# Mutating a nanobody against an Hsp90 activator-like domain

The starting design was a nanobody that sat against its target mainly through CDR1 and CDR3. The target was an Activator of Hsp90 ATPase homologue 1/2-like C-terminal domain-containing protein from Hymenobacteraceae. All structures and binding outcomes here were computed predictions, not measurements.

Target: MASYQDFVISQEINAPVEKVWHAWTQAENLKQWWSPAGFDLQVKEFNPTPNGTFLYGMSAEGMPTMWGKCTYQKVEAPNRLEYIDAFTDEEGNLQAAPFSEAWPVEMYNVVTLQEQNGKTLLTLTGKPINATPQEEQTYFEGHAAMHQSYSGIFNQLEEFLK

Starting binder: QVQLVESGGGLVQPRGSLRLSCAASGFTVSTYLMSWYRQAPGKEREMVSTIKSGDGSTNYSDSVKGRFTISRDNAKNTVYLHMNSLKPEDTAVYYCNAMLGLDFPWGQGTQVTVSS

This is the structural model for those sequences.
Amino acid sequence: MASYQDFVISQEINAPVEKVWHAWTQAENLKQWWSPAGFDLQVKEFNPTPNGTFLYGMSAEGMPTMWGKCTYQKVEAPNRLEYIDAFTDEEGNLQAAPFSEAWPVEMYNVVTLQEQNGKTLLTLTGKPINATPQEEQTYFEGHAAMHQSYSGIFNQLEEFLK
Amino acid sequence: QVQLVESGGGLVQPRGSLRLSCAASGFTVSTYLMSWYRQAPGKEREMVSTIKSGDGSTNYSDSVKGRFTISRDNAKNTVYLHMNSLKPEDTAVYYCNAMLGLDFPWGQGTQVTVSS
């Protein structure tokens, strides 16, 4: 089976690392920037500690709510988050993504923040886990679209921190 | 680069028909949820129809059920909206949309005008 490269995006955020860290680790901050444009973020549970859970719903008019859960693996303030992001029902039980049954249900994400000269280099990497070969291929083929999406979301993060 | 390009709009008589096309690039239409939305002047954008990944199950808003049909041609990577029995109330800009996880791209839209 082919081995796929991980997803990677890096973006410089015009804010010091502590502000960016708090934007990622406080529910009231995530509600302001973490969802795609046109979606509202609902937070049902938020505990950004190892083995803690962030259970969320993303909704837009005329669309079914997309539920998901982050399960934190590492939370190393102010520089590193590792979490499993998964599609779920409203109660946090795993289920297929509502937009594609070929999309992986669980993704392992690593966020690193490195401050230089009062600005923060944000790097996110992601990979599917517990995925079928088709889901791995679909995720890899989706890298360009994910890059566009995350770039837009990180622009919202920068706007939030102004 | 992900791109959606709508075409096929125009001026049509009441009870007439049109076929809208949404040509996609940068992703495979059969892999994702594809939708048609419309926006009439002064109104909010509203869902018209969806077609699911995989088996292609479809859904329609009540206002278009029985008159509109969404379909896709996987070989052309294109989604269609077949509109029959058109009414003046169907006048709007029609947008194609793809739900690519966290990315929610729209096309530029195509104008449909049903003469009153």
């Amino acid at each position: 089976m082919a081995s796929y490269q991980d997803f990677v995006i890096s973006q410089e955020i015009n804010a010091p690392v502590e502000k960016v860290w708090h934007a990622w680790t406080q529910a009231e901050n995530l509600k302001q920037w973490w969802s795609p444009a046109g979606f509202d973020l609902q937070v049902k549970e938020f505990n950004p500690t190892p083995n803690g859970t962030f259970l969320y719903g993303m909704s837009a008019e005329g669309m079914p709510t997309m539920w998901g859960k982050c399960t934190y693996q590492k939370v190393e303030a102010p520089n590193r988050l590792e979490y499993i992001d998964a599609f779920t029902d409203e109660e946090g039980n795993l289920q297929a993504a509502p937009f594609s049954e070929a999309w992986p249900v669980e993704m392992y994400n690593v966020v690193t923040l490195q401050e230089q000269n009062g600005k923060t280099l944000l790097t996110l990497t992601g990979k599917p886990i517990n995925a079928t070969p088709q889901e791995e291929q679909t995720y890899f083929e989706g890298h360009a679209a994910m890059h566009q999406s995350y770039s837009g979301i990180f622009n919202q993060l920068e706007e939030f921190l102004k | 680069q992900v791109q959606l390009v709508e075409s096929g709009g125009g001026l049509v008589q009441p009870r007439g028909s049109l076929r809208l096309s949404c040509a996609a690039s940068g992703f495979t239409v059969s892999t994702y949820l594809m939708s048609w939305y419309r926006q009439a002047p002064g109104k909010e954008r509203e869902m018209v129809s969806t077609i699911k990944s995989g088996d292609g199950s479809t859904n329609y808003s009540d206002s278009v059920k029985g008159r509109f049909t969404i379909s896709r041609d996987n070989a052309k990577n294109t989604v269609y909206l077949h509109m029959n029995s058109l009414k003046p109330e169907d006048t709007a800009v029609y947008y194609c949309n793809a739900m690519l996880g966290l990315d929610f791209p729209w096309g530029q839209g195509t104008q449909v005008t049903v003469s009153s």

Numbering runs sequentially along each chain rather than following an antibody scheme. The binder's CDR1 and CDR2 met the target loop around Phe99, Ser100 and Glu101. Its CDR3 reached from a hydrophobic patch, including the target's Phe39, Met63 and Met66, to the helix bearing Ala145 and Ser149.

## L33Y, S53M and D103Q

The L33Y, S53M and D103Q mutant was predicted to bind less well than the start. The binder's Leu33 had packed on target Phe99, while its Ser53 and Asp103 had hydrogen-bonded to target Glu101 and Ser149, respectively. The mutant had no reliable pose, so the cause stayed unclear.

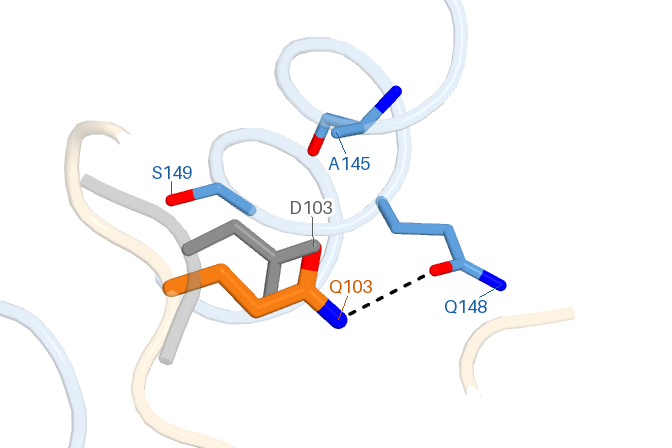
D103Q near target Ala145, Gln148 and Ser149, with the old side chain gray, the new one orange and target residues blue. Each close-up shows one of several predicted models, with close polar atoms joined by dashes; the text counts only contacts that most of the models share.

## M99Y and L102N

With M99Y and L102N, predicted binding worsened. The binder's Met99 had lain against target Met63, Met66 and Phe99, and its Leu102 against Pro36, Met58, Tyr150 and Ile153. No dependable model emerged, but a polar amide plausibly suited leucine's greasy surroundings poorly.

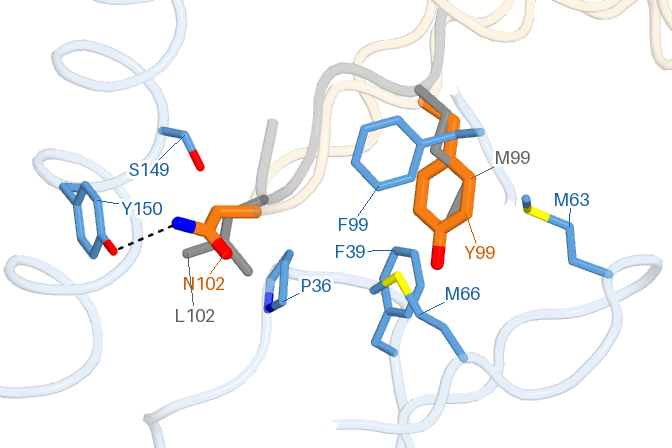
M99Y and L102N among target Pro36, Met66, Phe99 and Tyr150.

## Y32I and S53T

Computationally, the binder carrying Y32I and S53T bound unfavorably compared with the running best. Its Tyr32 had covered target Phe99, Ser100 and Trp103. Isoleucine offered no flat ring and threonine added a branch at 53, though the uncertain placement left either explanation a guess.

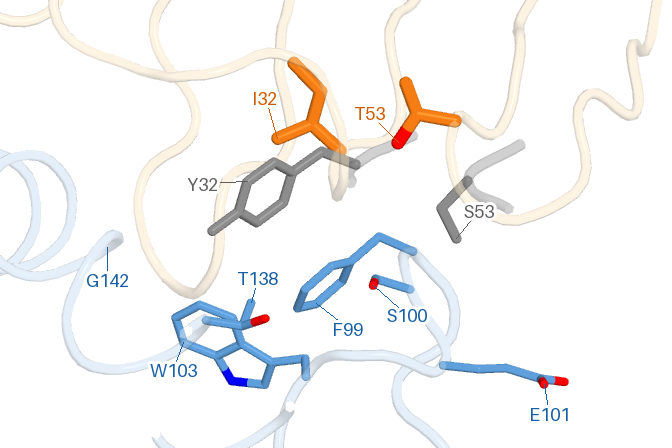
Y32I and S53T beside target Phe99, Ser100, Glu101 and Trp103.

## L100T and F104Y

Carrying L100T and F104Y, the binder formed a weaker predicted interaction. Its Leu100 had rested on target Ala145, and its Phe104 on Phe39 and Met63. Both mutations brought hydroxyls to nonpolar contacts, but the complex could not be modelled with confidence.

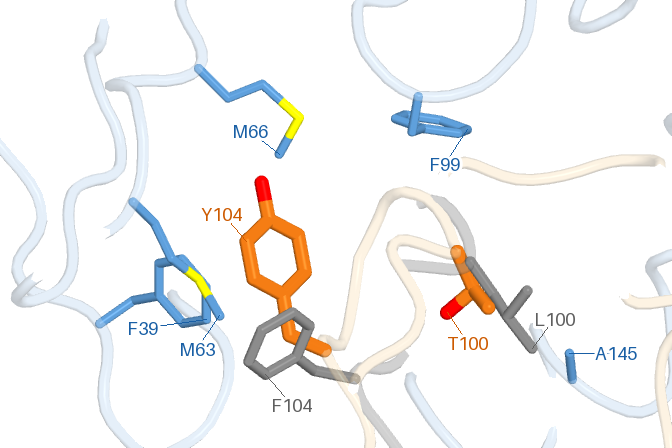
L100T and F104Y near target Phe39, Met63 and Ala145.

## L33I, G101V and F104Y

Predicted binding was essentially unaffected by L33I, G101V and F104Y, and the start remained the running best. The binder's Ile33 and Tyr104 kept their predecessors' contacts. Its Val101 packed on target Phe99 and Trp103, where glycine had only grazed Met66 and Phe99. Losing the binder's Leu100 contact with target Ala145 and its Asp103 hydrogen bond to Ser149 may have cancelled that gain.

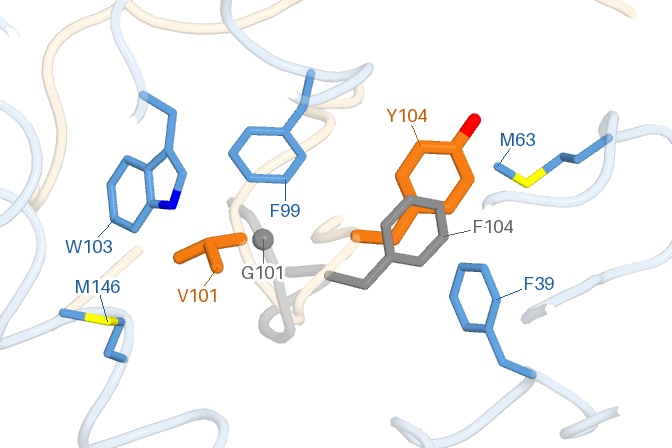
F104Y and G101V with target Phe39, Met63, Phe99 and Trp103.

## L102N and D103R

For L102N and D103R, computed binding fell. Both binder positions had made backbone hydrogen bonds to target Ser149. The new pose was too uncertain to interpret, although losing leucine's hydrophobic packing was again a reasonable suspect.

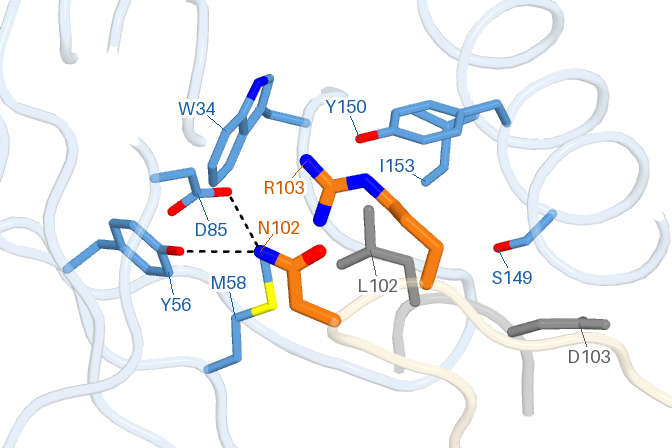
L102N and D103R near target Met58, Ser149, Tyr150 and Ile153.

## Y32H and L33G

The Y32H and L33G mutant compared poorly with the running best in predicted binding. Both original binder side chains had packed on target Phe99. A smaller, more polar ring beside a flexible glycine probably covered it less well, but no trustworthy pose showed this.

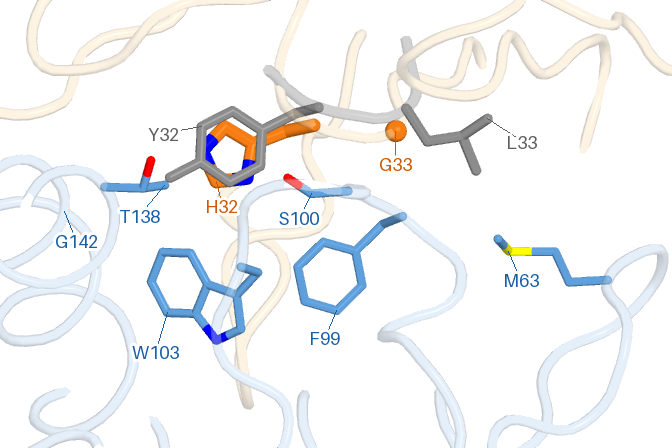
Y32H and L33G beside target Phe99, Ser100 and Trp103.

## Y32K, L33I and G101R

With Y32K, L33I and G101R, the modelled interaction was weaker. The binder did not settle convincingly on the target. Since L33I had been tolerated earlier, suspicion fell on the two positive charges introduced near target Phe99.

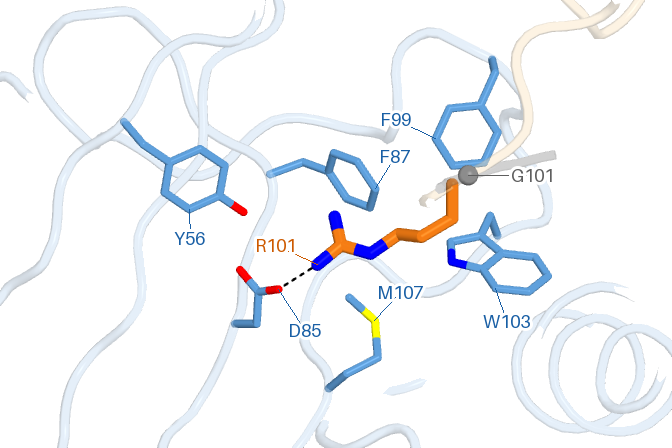
G101R among target Asp85, Phe87, Phe99 and Trp103.

## Y32W, M99I and F104P

Predicted binding was diminished by Y32W, M99I and F104P. Together they reshaped the binder's contacts with target Phe99, Met63 and Phe39, and proline also constrained the CDR3 backbone. Without a credible pose, their effects could not be separated.

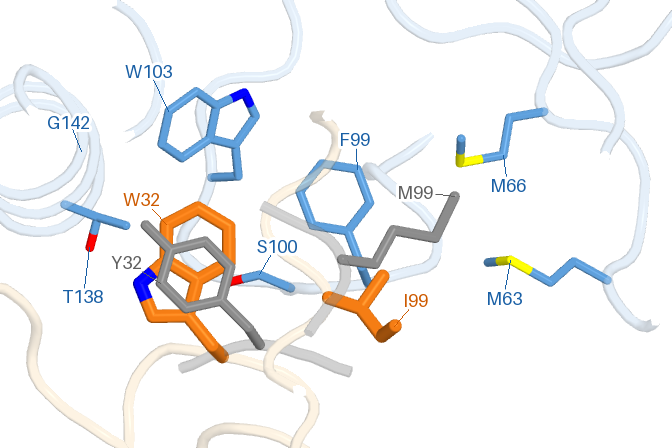
Y32W and M99I near target Met63, Met66, Phe99 and Trp103.

## G54S and G101F

For G54S and G101F, predicted binding improved greatly, and this mutant became the running best. Where glycine had offered almost nothing, the binder's Phe101 packed against target Phe99, Trp103, Met146, Ser149 and Tyr150. Its Ser54 newly touched target Glu101, and its Leu100 gained a backbone hydrogen bond to Ser149, while Leu102 left Tyr150. Filling an aromatic pocket between the target's loop and helix was the likeliest explanation, though neither mutation was tested alone.

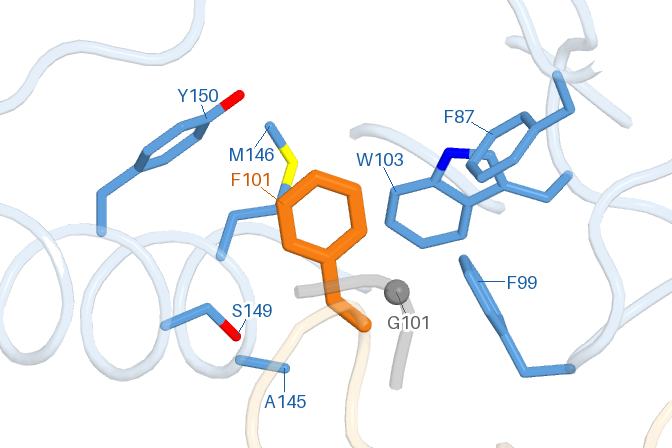
G101F among target Phe99, Trp103, Met146, Ser149 and Tyr150.

## L33R and F101P

Computationally, the binder carrying L33R and F101P bound less well than the new running best. Its Arg33 kept leucine's contacts and added a hydrogen bond to the backbone of target Pro98. Its Pro101, however, no longer reached target Ser149 or Tyr150, and its Leu100 lost the bond to Ser149. Proline seemed too short for the pocket.

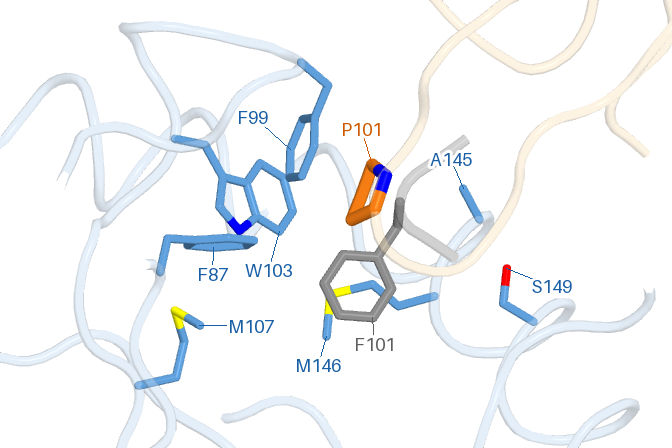
F101P with target Phe99, Trp103, Met146 and Ser149.

## S53I, N97F and M99S

Carrying S53I, N97F and M99S, the binder made a weaker predicted interaction. Its Ile53 touched target Ser100 but lost serine's hydrogen bond, which in the running best went to the Phe99 backbone. Its Ser99 gave up methionine's packing on target Met66 and only brushed Phe99. A new contact from binder Phe97 to target Met63 apparently did not compensate.

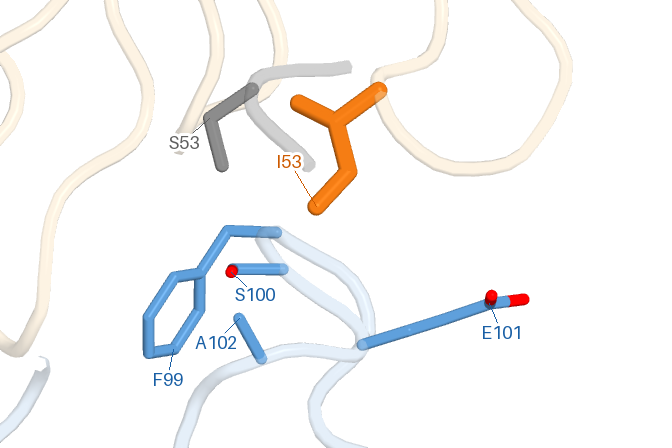
S53I beside target Phe99, Ser100, Glu101 and Ala102.

## T31K and F104L

Predicted binding was enhanced by T31K and F104L, and both were carried forward. The binder's Thr31 had no steady contact in the running best. Lys31 formed a salt bridge with target Glu141, hydrogen-bonded to Thr138 and, through its backbone, to Ser100, and packed on Ala102. The binder's Leu104 kept target Phe39 but shed Pro36, Met63 and Met66, so the long, charged lysine looked the likelier source of the gain.

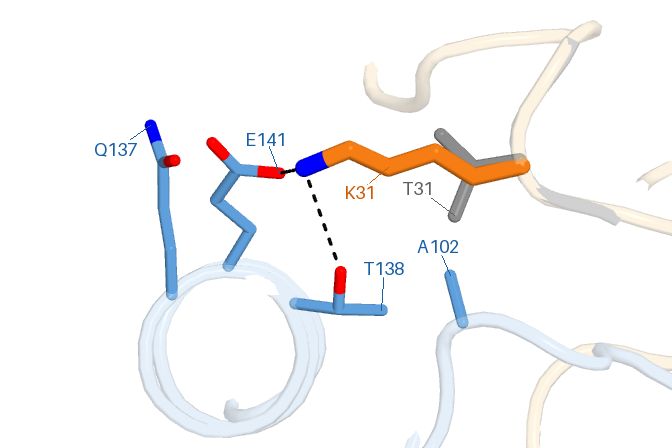
T31K near target Ala102, Thr138 and Glu141, with the old binder laid onto the new pose.

## L33R, D103Y and L104I

With L33R, D103Y and L104I, computed binding improved, giving a new running best. The binder's Tyr103 kept the backbone hydrogen bond to target Ser149 and extended its packing from Gln148 to Ala145, perhaps because a ring covered the helix better than a carboxylate. Its Arg33 and Ile104 preserved the previous contacts with target Phe99 and Phe39. Arginine's success here suggested that proline had been the earlier liability.

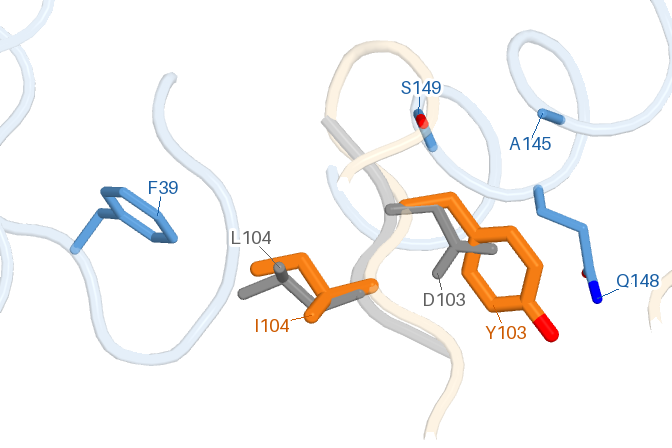
D103Y and L104I with target Phe39, Ala145, Gln148 and Ser149.

## R33F and S53V

The R33F and S53V mutant bound unfavorably in the model compared with the running best. The binder's Phe33 held on to target Phe99 and added Pro64. Its Val53, lacking a hydroxyl, lost the hydrogen bond to the backbone of target Glu101 and only skimmed that loop, which may have outweighed the added packing.

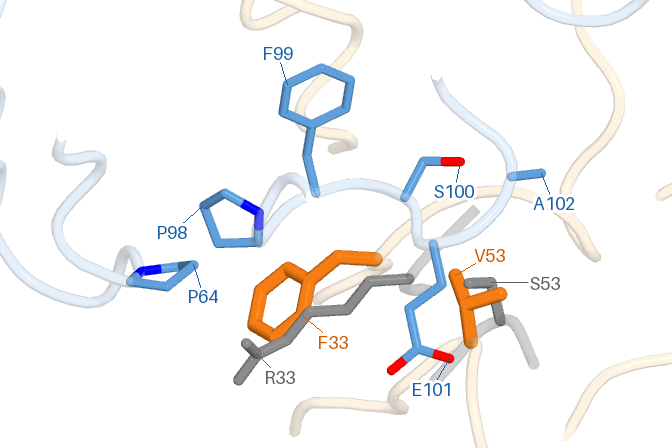
R33F and S53V near target Pro64, Phe99, Ser100 and Glu101.

## S53N and L102S

Carrying S53N and L102S, the binder was expected to interact more weakly. Its Asn53 retained the bond to target Glu101. Its Ser102 still touched Pro36 and hydrogen-bonded to Ser149 but lost Met58, while its Phe101 and Tyr103 lost their hold on Ser149. Removing the leucine may have loosened CDR3.

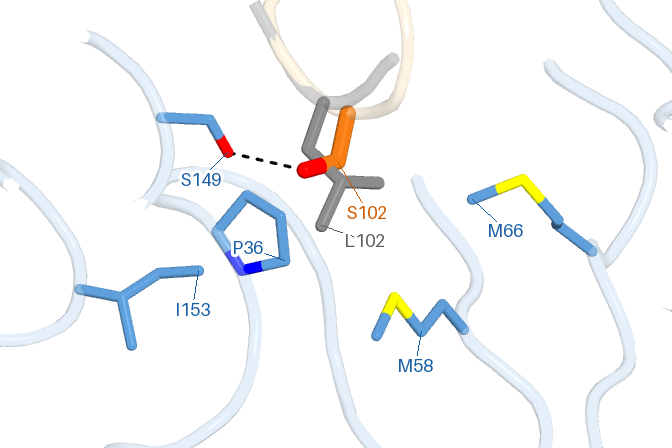
L102S among target Pro36, Met58, Ser149 and Ile153.

## The overall best design

The best design carried T31K, L33R, G54S, G101F, D103Y and F104I relative to the start. It had a confidently modelled interface and far better predicted binding.

Final binder: QVQLVESGGGLVQPRGSLRLSCAASGFTVSKYRMSWYRQAPGKEREMVSTIKSSDGSTNYSDSVKGRFTISRDNAKNTVYLHMNSLKPEDTAVYYCNAMLFLYIPWGQGTQVTVSS

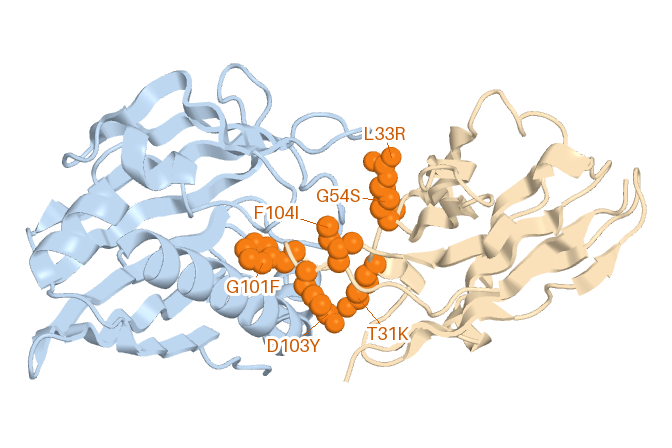
The final complex, with the target pale blue, the binder pale orange and side chains differing from the start as orange spheres.

## What this target wants

The predictions favored a hydrophobic CDR3 centered on an aromatic ring at binder position 101, between target Phe99, Trp103, Met146 and Tyr150. Around it, they favored binder Met99 against target Met66 and Phe99, Leu102 against Pro36 and Met58, Tyr103 along the helix, and a nonpolar residue at 104 against Phe39. Backbone hydrogen bonds from binder positions 102 and 103 held target Ser149.

In CDR1 and CDR2, they favored Lys31 reaching target Glu141, Tyr32 covering Phe99 and Trp103, and serines at 53 and 54 hydrogen-bonding to Glu101. Binder position 33 kept its backbone bond to target Phe99 with several different side chains.

The predictions argued against polar residues at binder position 102, proline or arginine at 101, and replacing Tyr32, Ser53 or Met99. Because mutations always came in combination, these preferences remain inferences.